# Designing a minibinder against a bacterial DUF6471 domain-containing protein

Target sequence: MTIATKEREWADRAKRFVKAELKRAEVSYAELARRLREHGLEETEASITAKLNRGTFAATFFLATLKAIGREQVNISDI

Starting binder: SNSVYDSTIPIPAGKDVEELALRIGDAFAEVLKENNVEVEDYKEDVIDDALYVIFTAREGAAVVGAKGQNLLIYIEQPEKVIEEMLKEIKKIL

Predicted structure:
């Protein structure tokens, strides 16, 4: 219970960060899906919607997304 | 262990895709309940001009979206649950 609550807090932080980065980059979920396929990940608007609603997506999805939007650095304090 | 079903279903002109998505969402809720899946979050949301019905489970998800004349389906659940959901979708379509 307490551990699950802390995991939810991290999921919330993770999804808010990625959503904010997509908004800053002006990248829609459809365009992200297109770019991720170029990086070898099979995603759709619906799968991205599910992942970003939950926030417990894999690190591979997270890192590939940052690469796809051209993010070169992540400041941990922003998360 | 979960499997993934991910598909876009085009809907003929003249049919209300949002109404279909909402009906499918209701069916998803029933299938999840019948399979004792604990839904941690339920949400209806509009993202990029698409209406979504989103079920988040501890391990998985079920999503139906309506965008233009397309239904967008993503199900991450055990194969048995996916098969039951697809059966319900066929009844509605």
């Amino acid at each position: 219970m307490t551990i699950a609550t802390k995991e939810r807090e991290w999921a919330d932080r993770a999804k808010r960060f990625v959503k904010a980065e997509l908004k800053r980059a002006e990248v829609s979920y459809a365009e992200l899906a297109r770019r991720l396929r170029e990086h070898g990940l099979e995603e759709t608007e619906a799968s991205i919607t599910a992942k970003l609603n939950r926030g417990t997506f894999a690190a591979t999805f997270f890192l590939a997304t940052l690469k796809a939007i051209g993010r070169e650095q992540v400041n941990i304090s922003d998360i | 262990s979960n499997s993934v079903y991910d598909s876009t279903i085009p809907i003929p002109a003249g049919k209300d895709v949002e109404e279909l998505a909402l009906r499918i969402g209701d069916a998803f809720a029933e299938v999840l309940k019948e399979n004792n899946v604990e839904v941690e979050d339920y949400k209806e949301d509009v993202i990029d001009d698409a209406l979504y019905v989103i079920f988040t489970a501890r391990e998985g998800a079920a999503v139906v979206g309506a965008k233009g004349q397309n239904l967008l389906i993503y199900i991450e659940q055990p194969e048995k649950v996916i098969e039951e959901m697809l059966k319900e979708i066929k009844k509605i379509l």

All structures and binding effects here are model predictions, and experiments might show something different.

## Mutant 1

Q: What does p.Ile47Val, in the binder's second strand, do to the starting design?

A: The modelled interface deteriorates, so the starting design remains the running best. Both side chains rest against target Tyr29, but valine is a carbon shorter and probably covers the aromatic ring less well.

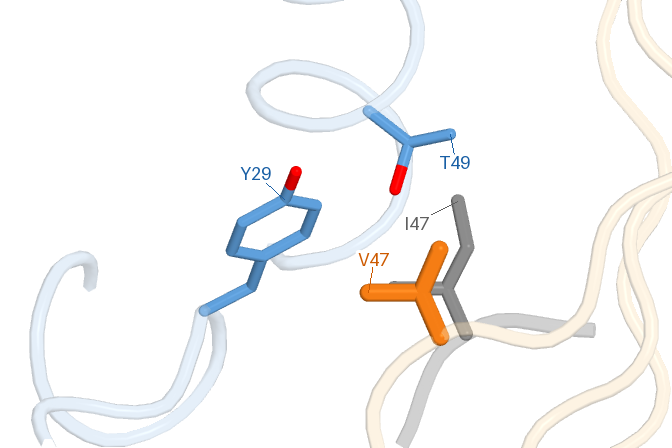
p.Ile47Val beside target Tyr29 and Thr49, with the old side chain in gray, the new one in orange and target residues in blue. Here and below, any dashes link polar atoms that lie close in one sampled model; the text goes by what most predictions agree on, which may be fewer bonds.

## Mutant 2

Q: How does the binder fare with p.Glu18Lys in its first helix and p.Thr56Asp in its third strand?

A: The pair is favored by the calculation and becomes the running best. Thr56 hydrogen-bonded to target Asn53 and lay against target Arg54. Asp56 gives up the hydrogen bond but adds a salt bridge to that arginine, while binder Leu72 gains contact with target Glu45. Residue 18 has no lasting target contact in either form. The new charge pair is a plausible cause, though neither mutation is tested alone.

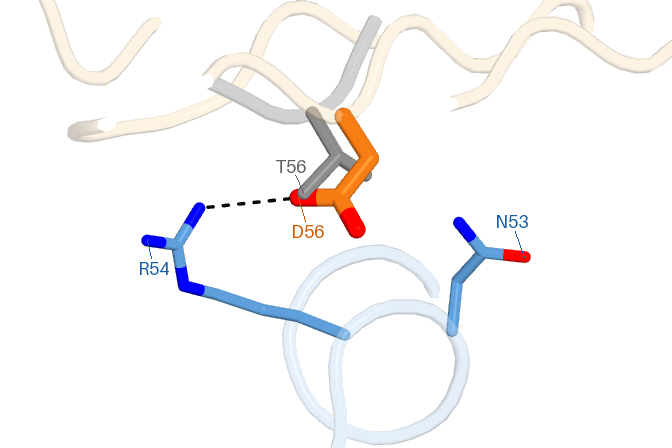
p.Thr56Asp with target Asn53 and Arg54.

## Mutant 3

Q: What follows from p.Tyr74Asp in the binder's fifth strand?

A: It is predicted to impair binding severely and is discarded. Tyr74 spans Ala46, Ser47 and Ala50 on a target helix, and aspartate no longer reaches Ala50. Replacing a broad ring with a small charged group, which is costly to shield from water, probably suits this surface poorly.

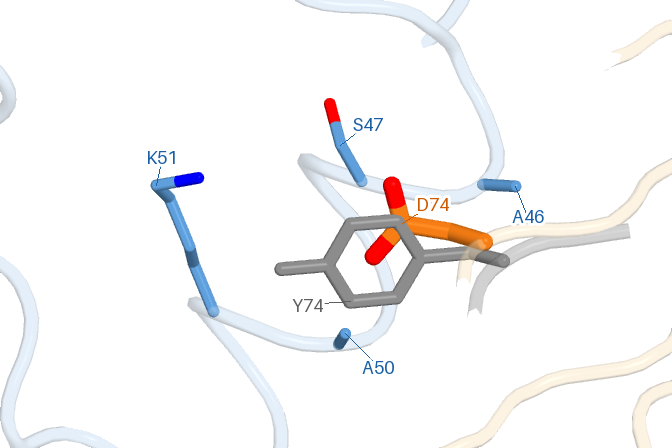
p.Tyr74Asp with target Ala46, Ser47, Ala50 and Lys51.

## Mutant 4

Q: What is the effect of p.Tyr52Gln in the binder's third strand?

A: The calculation disfavors it, and Tyr52 stays. Glutamine keeps the tyrosine's contact with target Thr49 and adds a hydrogen bond to it. That bond apparently fails to repay the loss of the ring's packing surface.

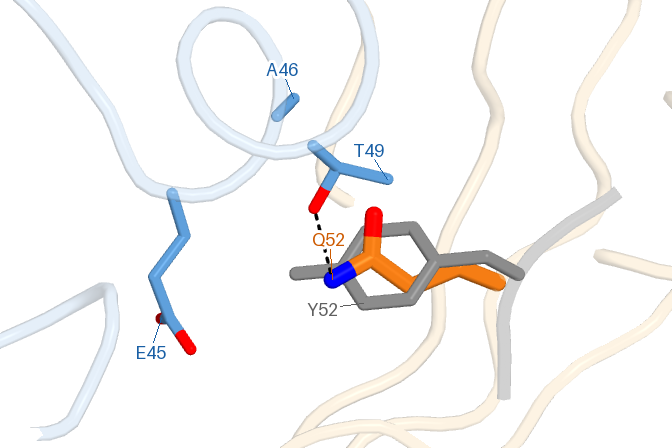
p.Tyr52Gln with target Glu45, Ala46 and Thr49.

## Mutant 5

Q: What happens with p.Ala61Glu and p.Leu72Ala, in the binder's fourth and fifth strands?

A: The modelled interface deteriorates sharply, so neither is kept. Ala61 only grazed target Ala50, whereas Glu61 presses against it and target Arg54, and binder Asp56 stops packing against that arginine. Meanwhile, Ala72 loses leucine's contact with target Glu45 and just brushes target Ala46. Crowding at 61, a gap at 72 or both could be responsible.

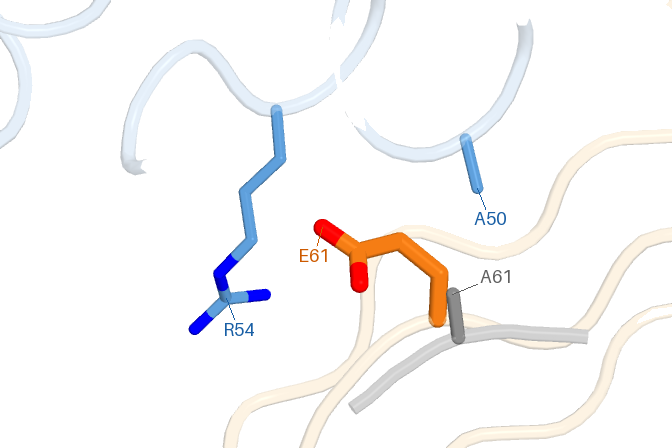
p.Ala61Glu with target Ala50 and Arg54.

## Mutant 6

Q: How do p.Tyr52Met and p.Ala57Ser, both in the binder's third strand, turn out?

A: Together they are strongly disfavored by the calculation and are dropped. The binder docks differently: residue 52 moves from target Thr49 to target Arg24, and the backbone hydrogen bond of residue 57 switches from target Arg54 to target Arg16. This suggests a less secure original fit, but neither mutation can be singled out.

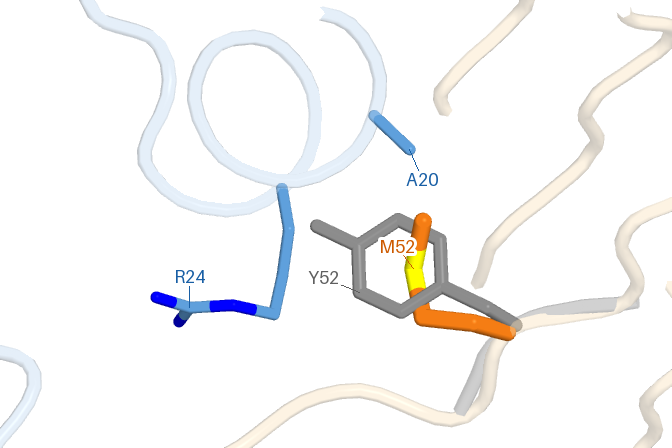
p.Tyr52Met with target Ala20 and Arg24, the old binder superimposed on the new pose.

## Mutant 7

Q: What does the binder's third strand make of p.Tyr52Lys?

A: Predicted binding is essentially unchanged, and the running best keeps tyrosine. Lysine retains contact with target Thr49, hydrogen-bonds to it, and both lies against and salt-bridges to target Glu45. Binder Asp48 also gains packing with target Tyr29, and binder Val63 with target Thr49. These additions may just offset the missing ring.

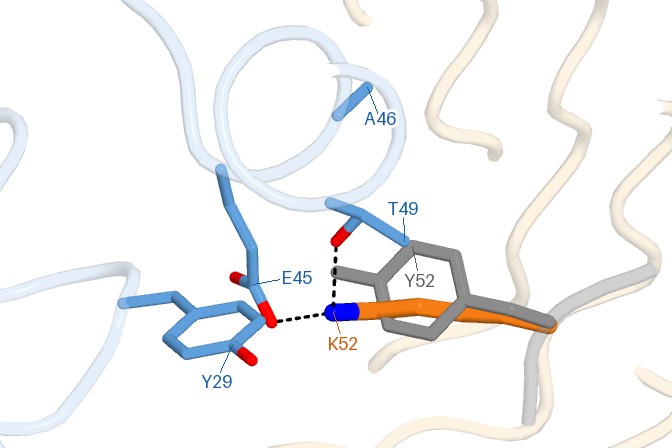
p.Tyr52Lys with target Tyr29, Glu45, Ala46 and Thr49.

## Mutant 8

Q: What comes of p.Glu40Ile in the binder's second strand, with p.Asp48Thr in the following loop?

A: A large loss of binding is predicted, and both are set aside. Glu40 formed a salt bridge with target Arg8, which isoleucine merely skims. Asp48 sat against target Ser28 and hydrogen-bonded to the backbone of target Tyr29, while threonine makes no lasting contact. Binder Leu72 also leaves target Glu45. Either lost polar anchor could account for the decline.

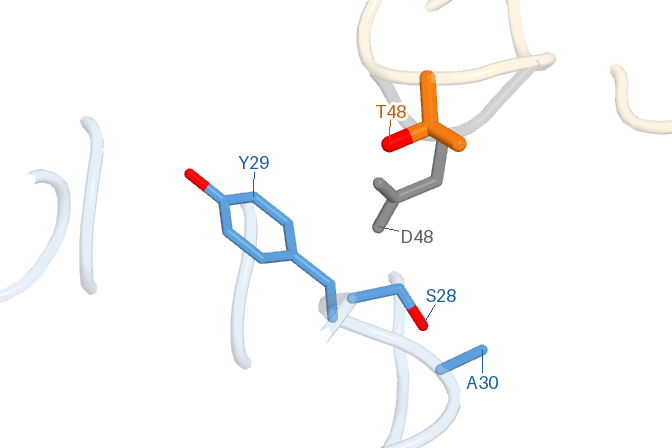
p.Asp48Thr with target Ser28, Tyr29 and Ala30.

## Mutant 9

Q: How does p.Asp41Glu, in the binder's second strand, compare with the running best?

A: The calculation has no real preference, so Asp41 stays. Aspartate hardly reaches target Asn53 in the running best, and the longer glutamate hydrogen-bonds to it. The bond may gain little because water can satisfy the same groups.

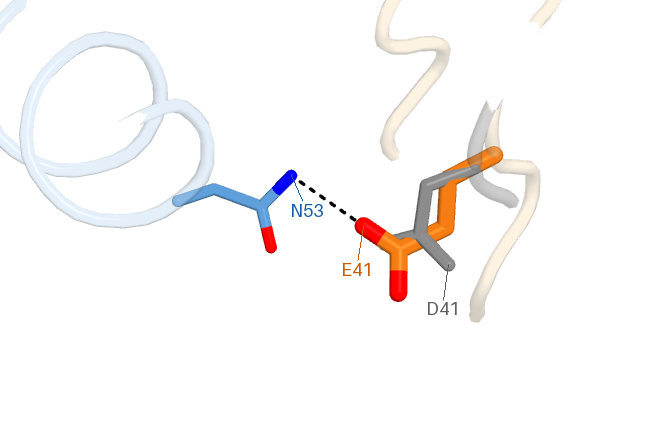
p.Asp41Glu with target Asn53.

## Mutant 10

Q: What results from p.Val63Ile in the binder's fourth strand?

A: The modelled interface deteriorates greatly, and valine is retained. Val63 sits against target Ala50. Isoleucine also reaches target Thr49, but binder Ile54 loses its own contact with that threonine. The extra carbon seems to disturb an already snug fit.

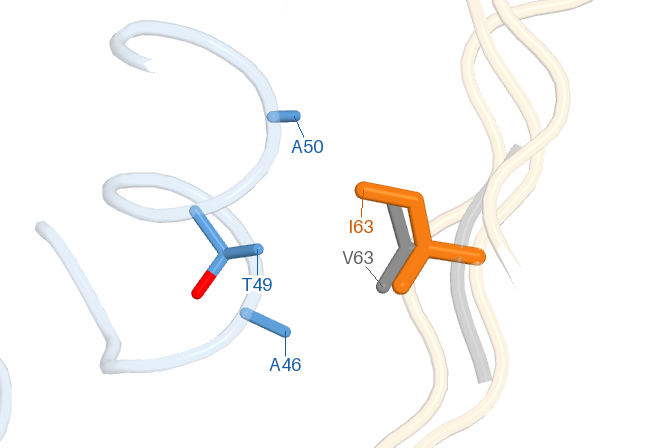
p.Val63Ile with target Ala46, Thr49 and Ala50.

## Mutant 11

Q: What is the outcome of p.Asp48Pro, in the loop after the binder's second strand?

A: It is heavily disfavored by the calculation and goes no further. No reliable docking arrangement emerges, so the new contacts are unknown. Proline cannot reproduce aspartate's side-chain hydrogen bonding, and it restricts the backbone. Either could undo the loop's hold on target Ser28 and Tyr29.

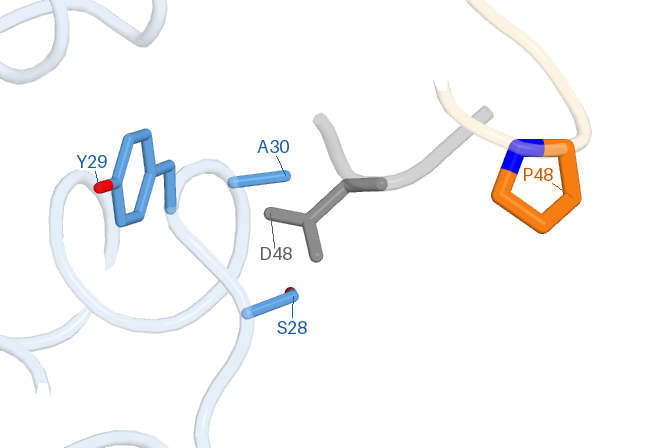
p.Asp48Pro with target Ser28, Tyr29 and Ala30, the mutant superimposed on the earlier design's pose.

## Mutant 12

Q: What does p.Tyr52Trp do in the binder's third strand?

A: It is predicted to improve binding and joins the running best. Tyrosine lay against target Thr49, while the larger indole also covers target Glu45 and Ala46. Broad packing over the helix probably explains the advantage, since the added polar bonds of glutamine and lysine brought no net gain.

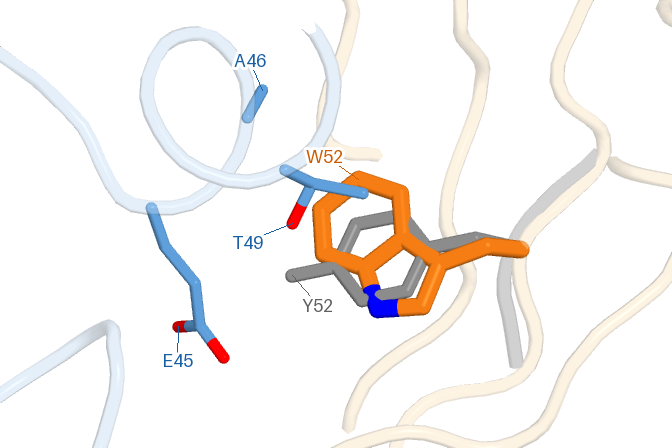
p.Tyr52Trp with target Glu45, Ala46 and Thr49.

## Mutant 13

Q: How does p.Tyr74Thr fare in the binder's fifth strand?

A: The modelled interface deteriorates, so Tyr74 stays. Threonine touches target Ala46 and Ser47 but falls short of Ala50, and binder Asp41 loses a hydrogen bond it now makes to target Asn53 in the running best. The setback is smaller than with aspartate, perhaps because threonine removes the ring without introducing a charge.

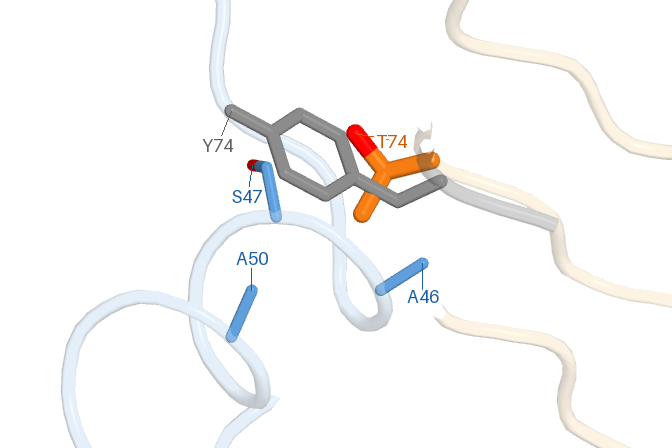
p.Tyr74Thr with target Ala46, Ser47 and Ala50.

## Mutant 14

Q: What is the consequence of p.Asp56Trp in the binder's third strand?

A: The calculation disfavors it by a wide margin, and aspartate is kept. In the running best, Asp56 forms salt bridges with target Arg8 and Arg54. Tryptophan leans on target Ala50 and Arg54 but cannot pair with a charge. Binder Asp41 also loses its bond to target Asn53, and binder Ile54 its contact with target Thr49. Both lost charge and added bulk probably contribute.

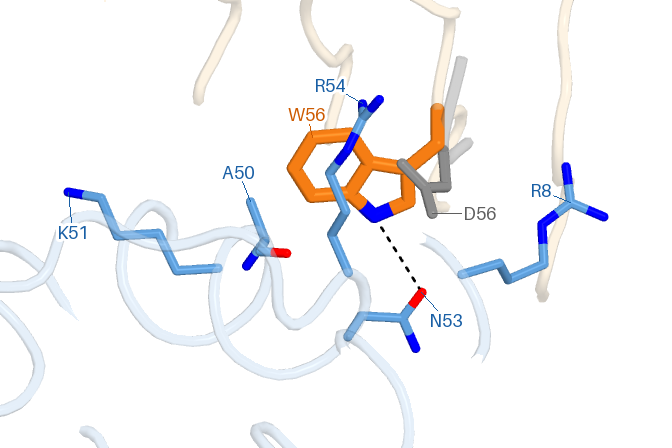
p.Asp56Trp with target Arg8, Ala50, Lys51, Asn53 and Arg54.

## Mutant 15

Q: What about p.Glu59Thr, in the loop after the binder's third strand?

A: The modelled interface holds level, and the mutation is not adopted. Either residue only grazes target Arg54, so the charge here seems to matter little. Binder Val63 gains contact with target Ala46, while binder Asp41 loses its hydrogen bond to target Asn53.

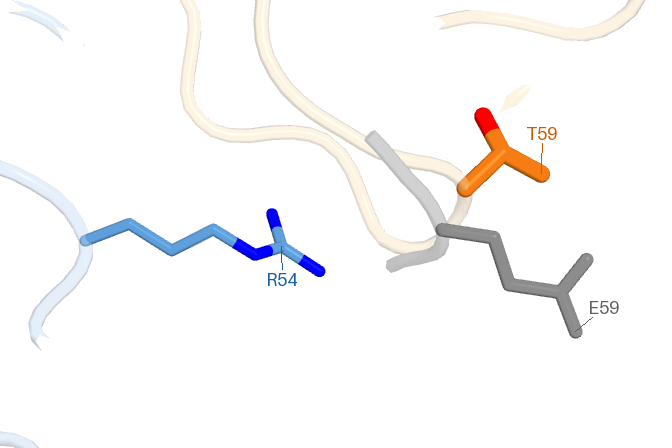
p.Glu59Thr with target Arg54.

## Mutant 16

Q: How does p.Arg58Gln, in the same binder loop, work out?

A: Predicted binding stays about the same, leaving Arg58 in place. The backbone hydrogen bonds from binder residues 57 and 58 to target Arg54 disappear, and glutamine has no persistent target contact. The contacts do not explain why this costs so little.

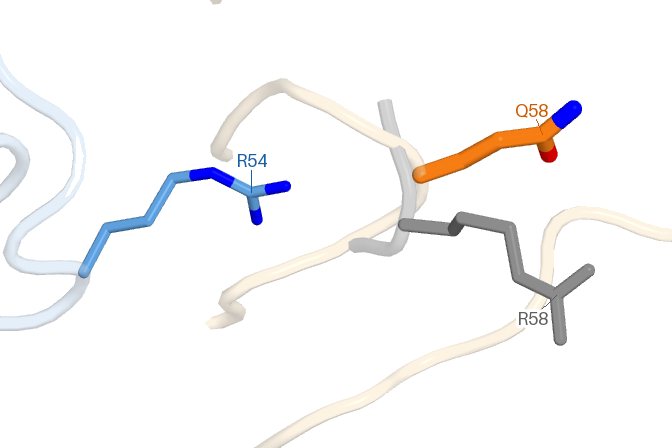
p.Arg58Gln with target Arg54.

## Mutant 17

Q: What happens when p.Glu59Ala in that loop accompanies p.Ala61Val in the binder's fourth strand?

A: The pair is predicted to impair binding and is not carried forward. Residue 59 loses its faint touch on target Arg54, while residue 61 goes from grazing target Ala50 to pressing on it. Binder Asp41 loses its bond to target Asn53, and binder Ile54 leaves target Thr49. Since 59 tolerated threonine, crowding at 61 is the likelier cause, though it is not isolated.

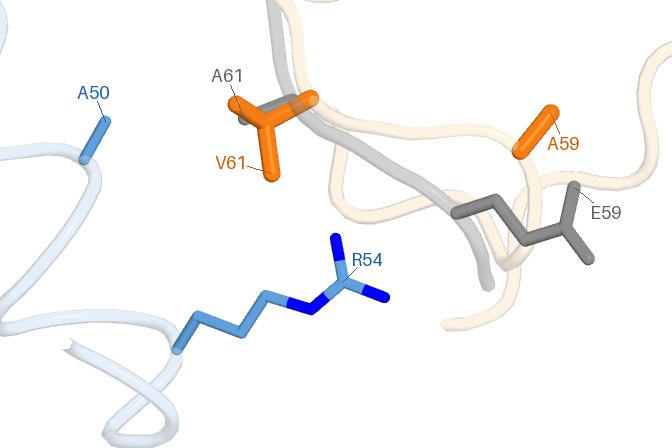
p.Ala61Val and p.Glu59Ala with target Ala50 and Arg54.

## Mutant 18

Q: What does p.Lys67Arg bring about in the binder's fourth strand?

A: The modelled interface improves, making this the running best. Both residues lie against target Glu45 and form a salt bridge with it, but arginine's flat guanidinium group may engage the carboxylate better. Binder Asp48 also no longer sits close to Glu45, which should ease repulsion, and binder Val63 gains contact with target Ala46.

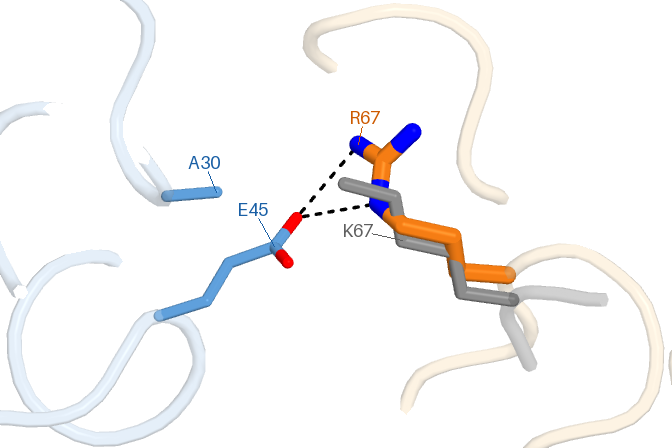
p.Lys67Arg with target Ala30 and Glu45.

## Mutant 19

Q: How do p.Asp26Lys in the binder's first helix and p.Tyr74His in its fifth strand fare together?

A: The calculation finds them about even with the running best, and neither is kept. Residue 26 makes no lasting target contact before or after. His74 touches target Ala46 and Ser47 but misses Ala50, as aspartate and threonine did. Keeping a flat ring may therefore matter more than reaching Ala50, although compensation by Lys26 cannot be excluded.

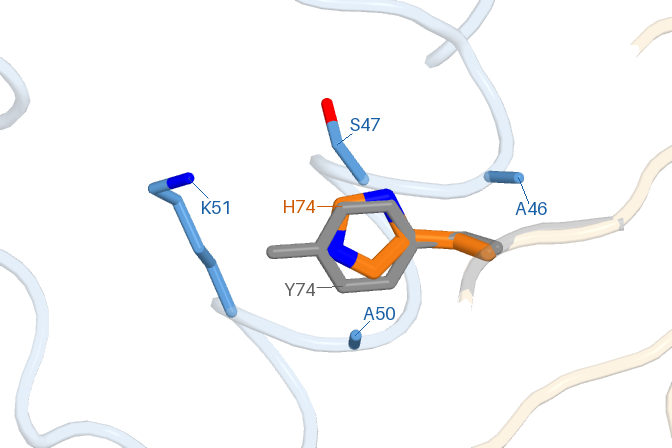
p.Tyr74His with target Ala46, Ser47, Ala50 and Lys51.

## The resulting design

The best design overall is mutant 18, carrying p.Glu18Lys, p.Tyr52Trp, p.Thr56Asp and p.Lys67Arg. The calculation strongly favors it over the starting binder and models its interface with confidence.

Final binder: SNSVYDSTIPIPAGKDVKELALRIGDAFAEVLKENNVEVEDYKEDVIDDALWVIFDAREGAAVVGARGQNLLIYIEQPEKVIEEMLKEIKKIL

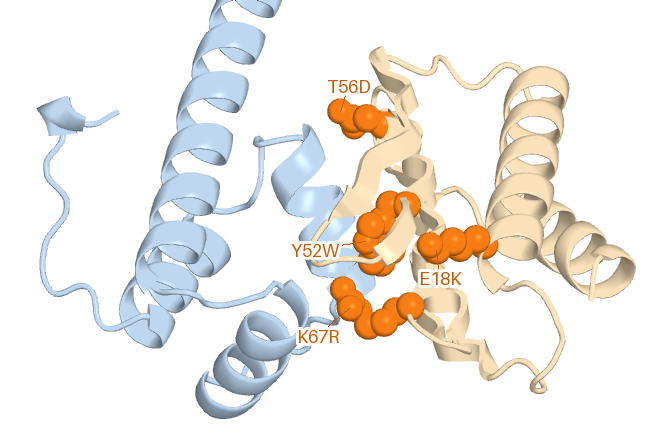
The whole final complex, with the target in pale blue, the binder in pale orange and side chains that differ from the start as orange spheres.

## What this target wants

The predictions favor a binder whose strands cover the target helix from Glu45 to Arg54. Broad rings suit this surface, with tryptophan at binder position 52 and tyrosine, or possibly histidine, at 74. Around them, the preferred packing comes from binder Ile54, Val63, Leu72 and probably a small Ala61.

Complementary charges are favored at both ends: binder Arg67 against target Glu45, and binder Asp56 against target Arg54. Beside the helix, binder Ile47 and Asp48 hold the target's Ser28–Tyr29 segment. Binder Asp6 hydrogen-bonds to target Thr44 as well, though its importance is untested.

The predictions argue against small polar residues at binder position 74, extra bulk at 56, 63 and probably 61, shortening Ile47, and replacing Asp48, particularly with proline. Positions 41, 58 and 59 appear more forgiving. An added contact or hydrogen bond is no guarantee of better predicted binding, especially when it comes at the expense of neighboring packing.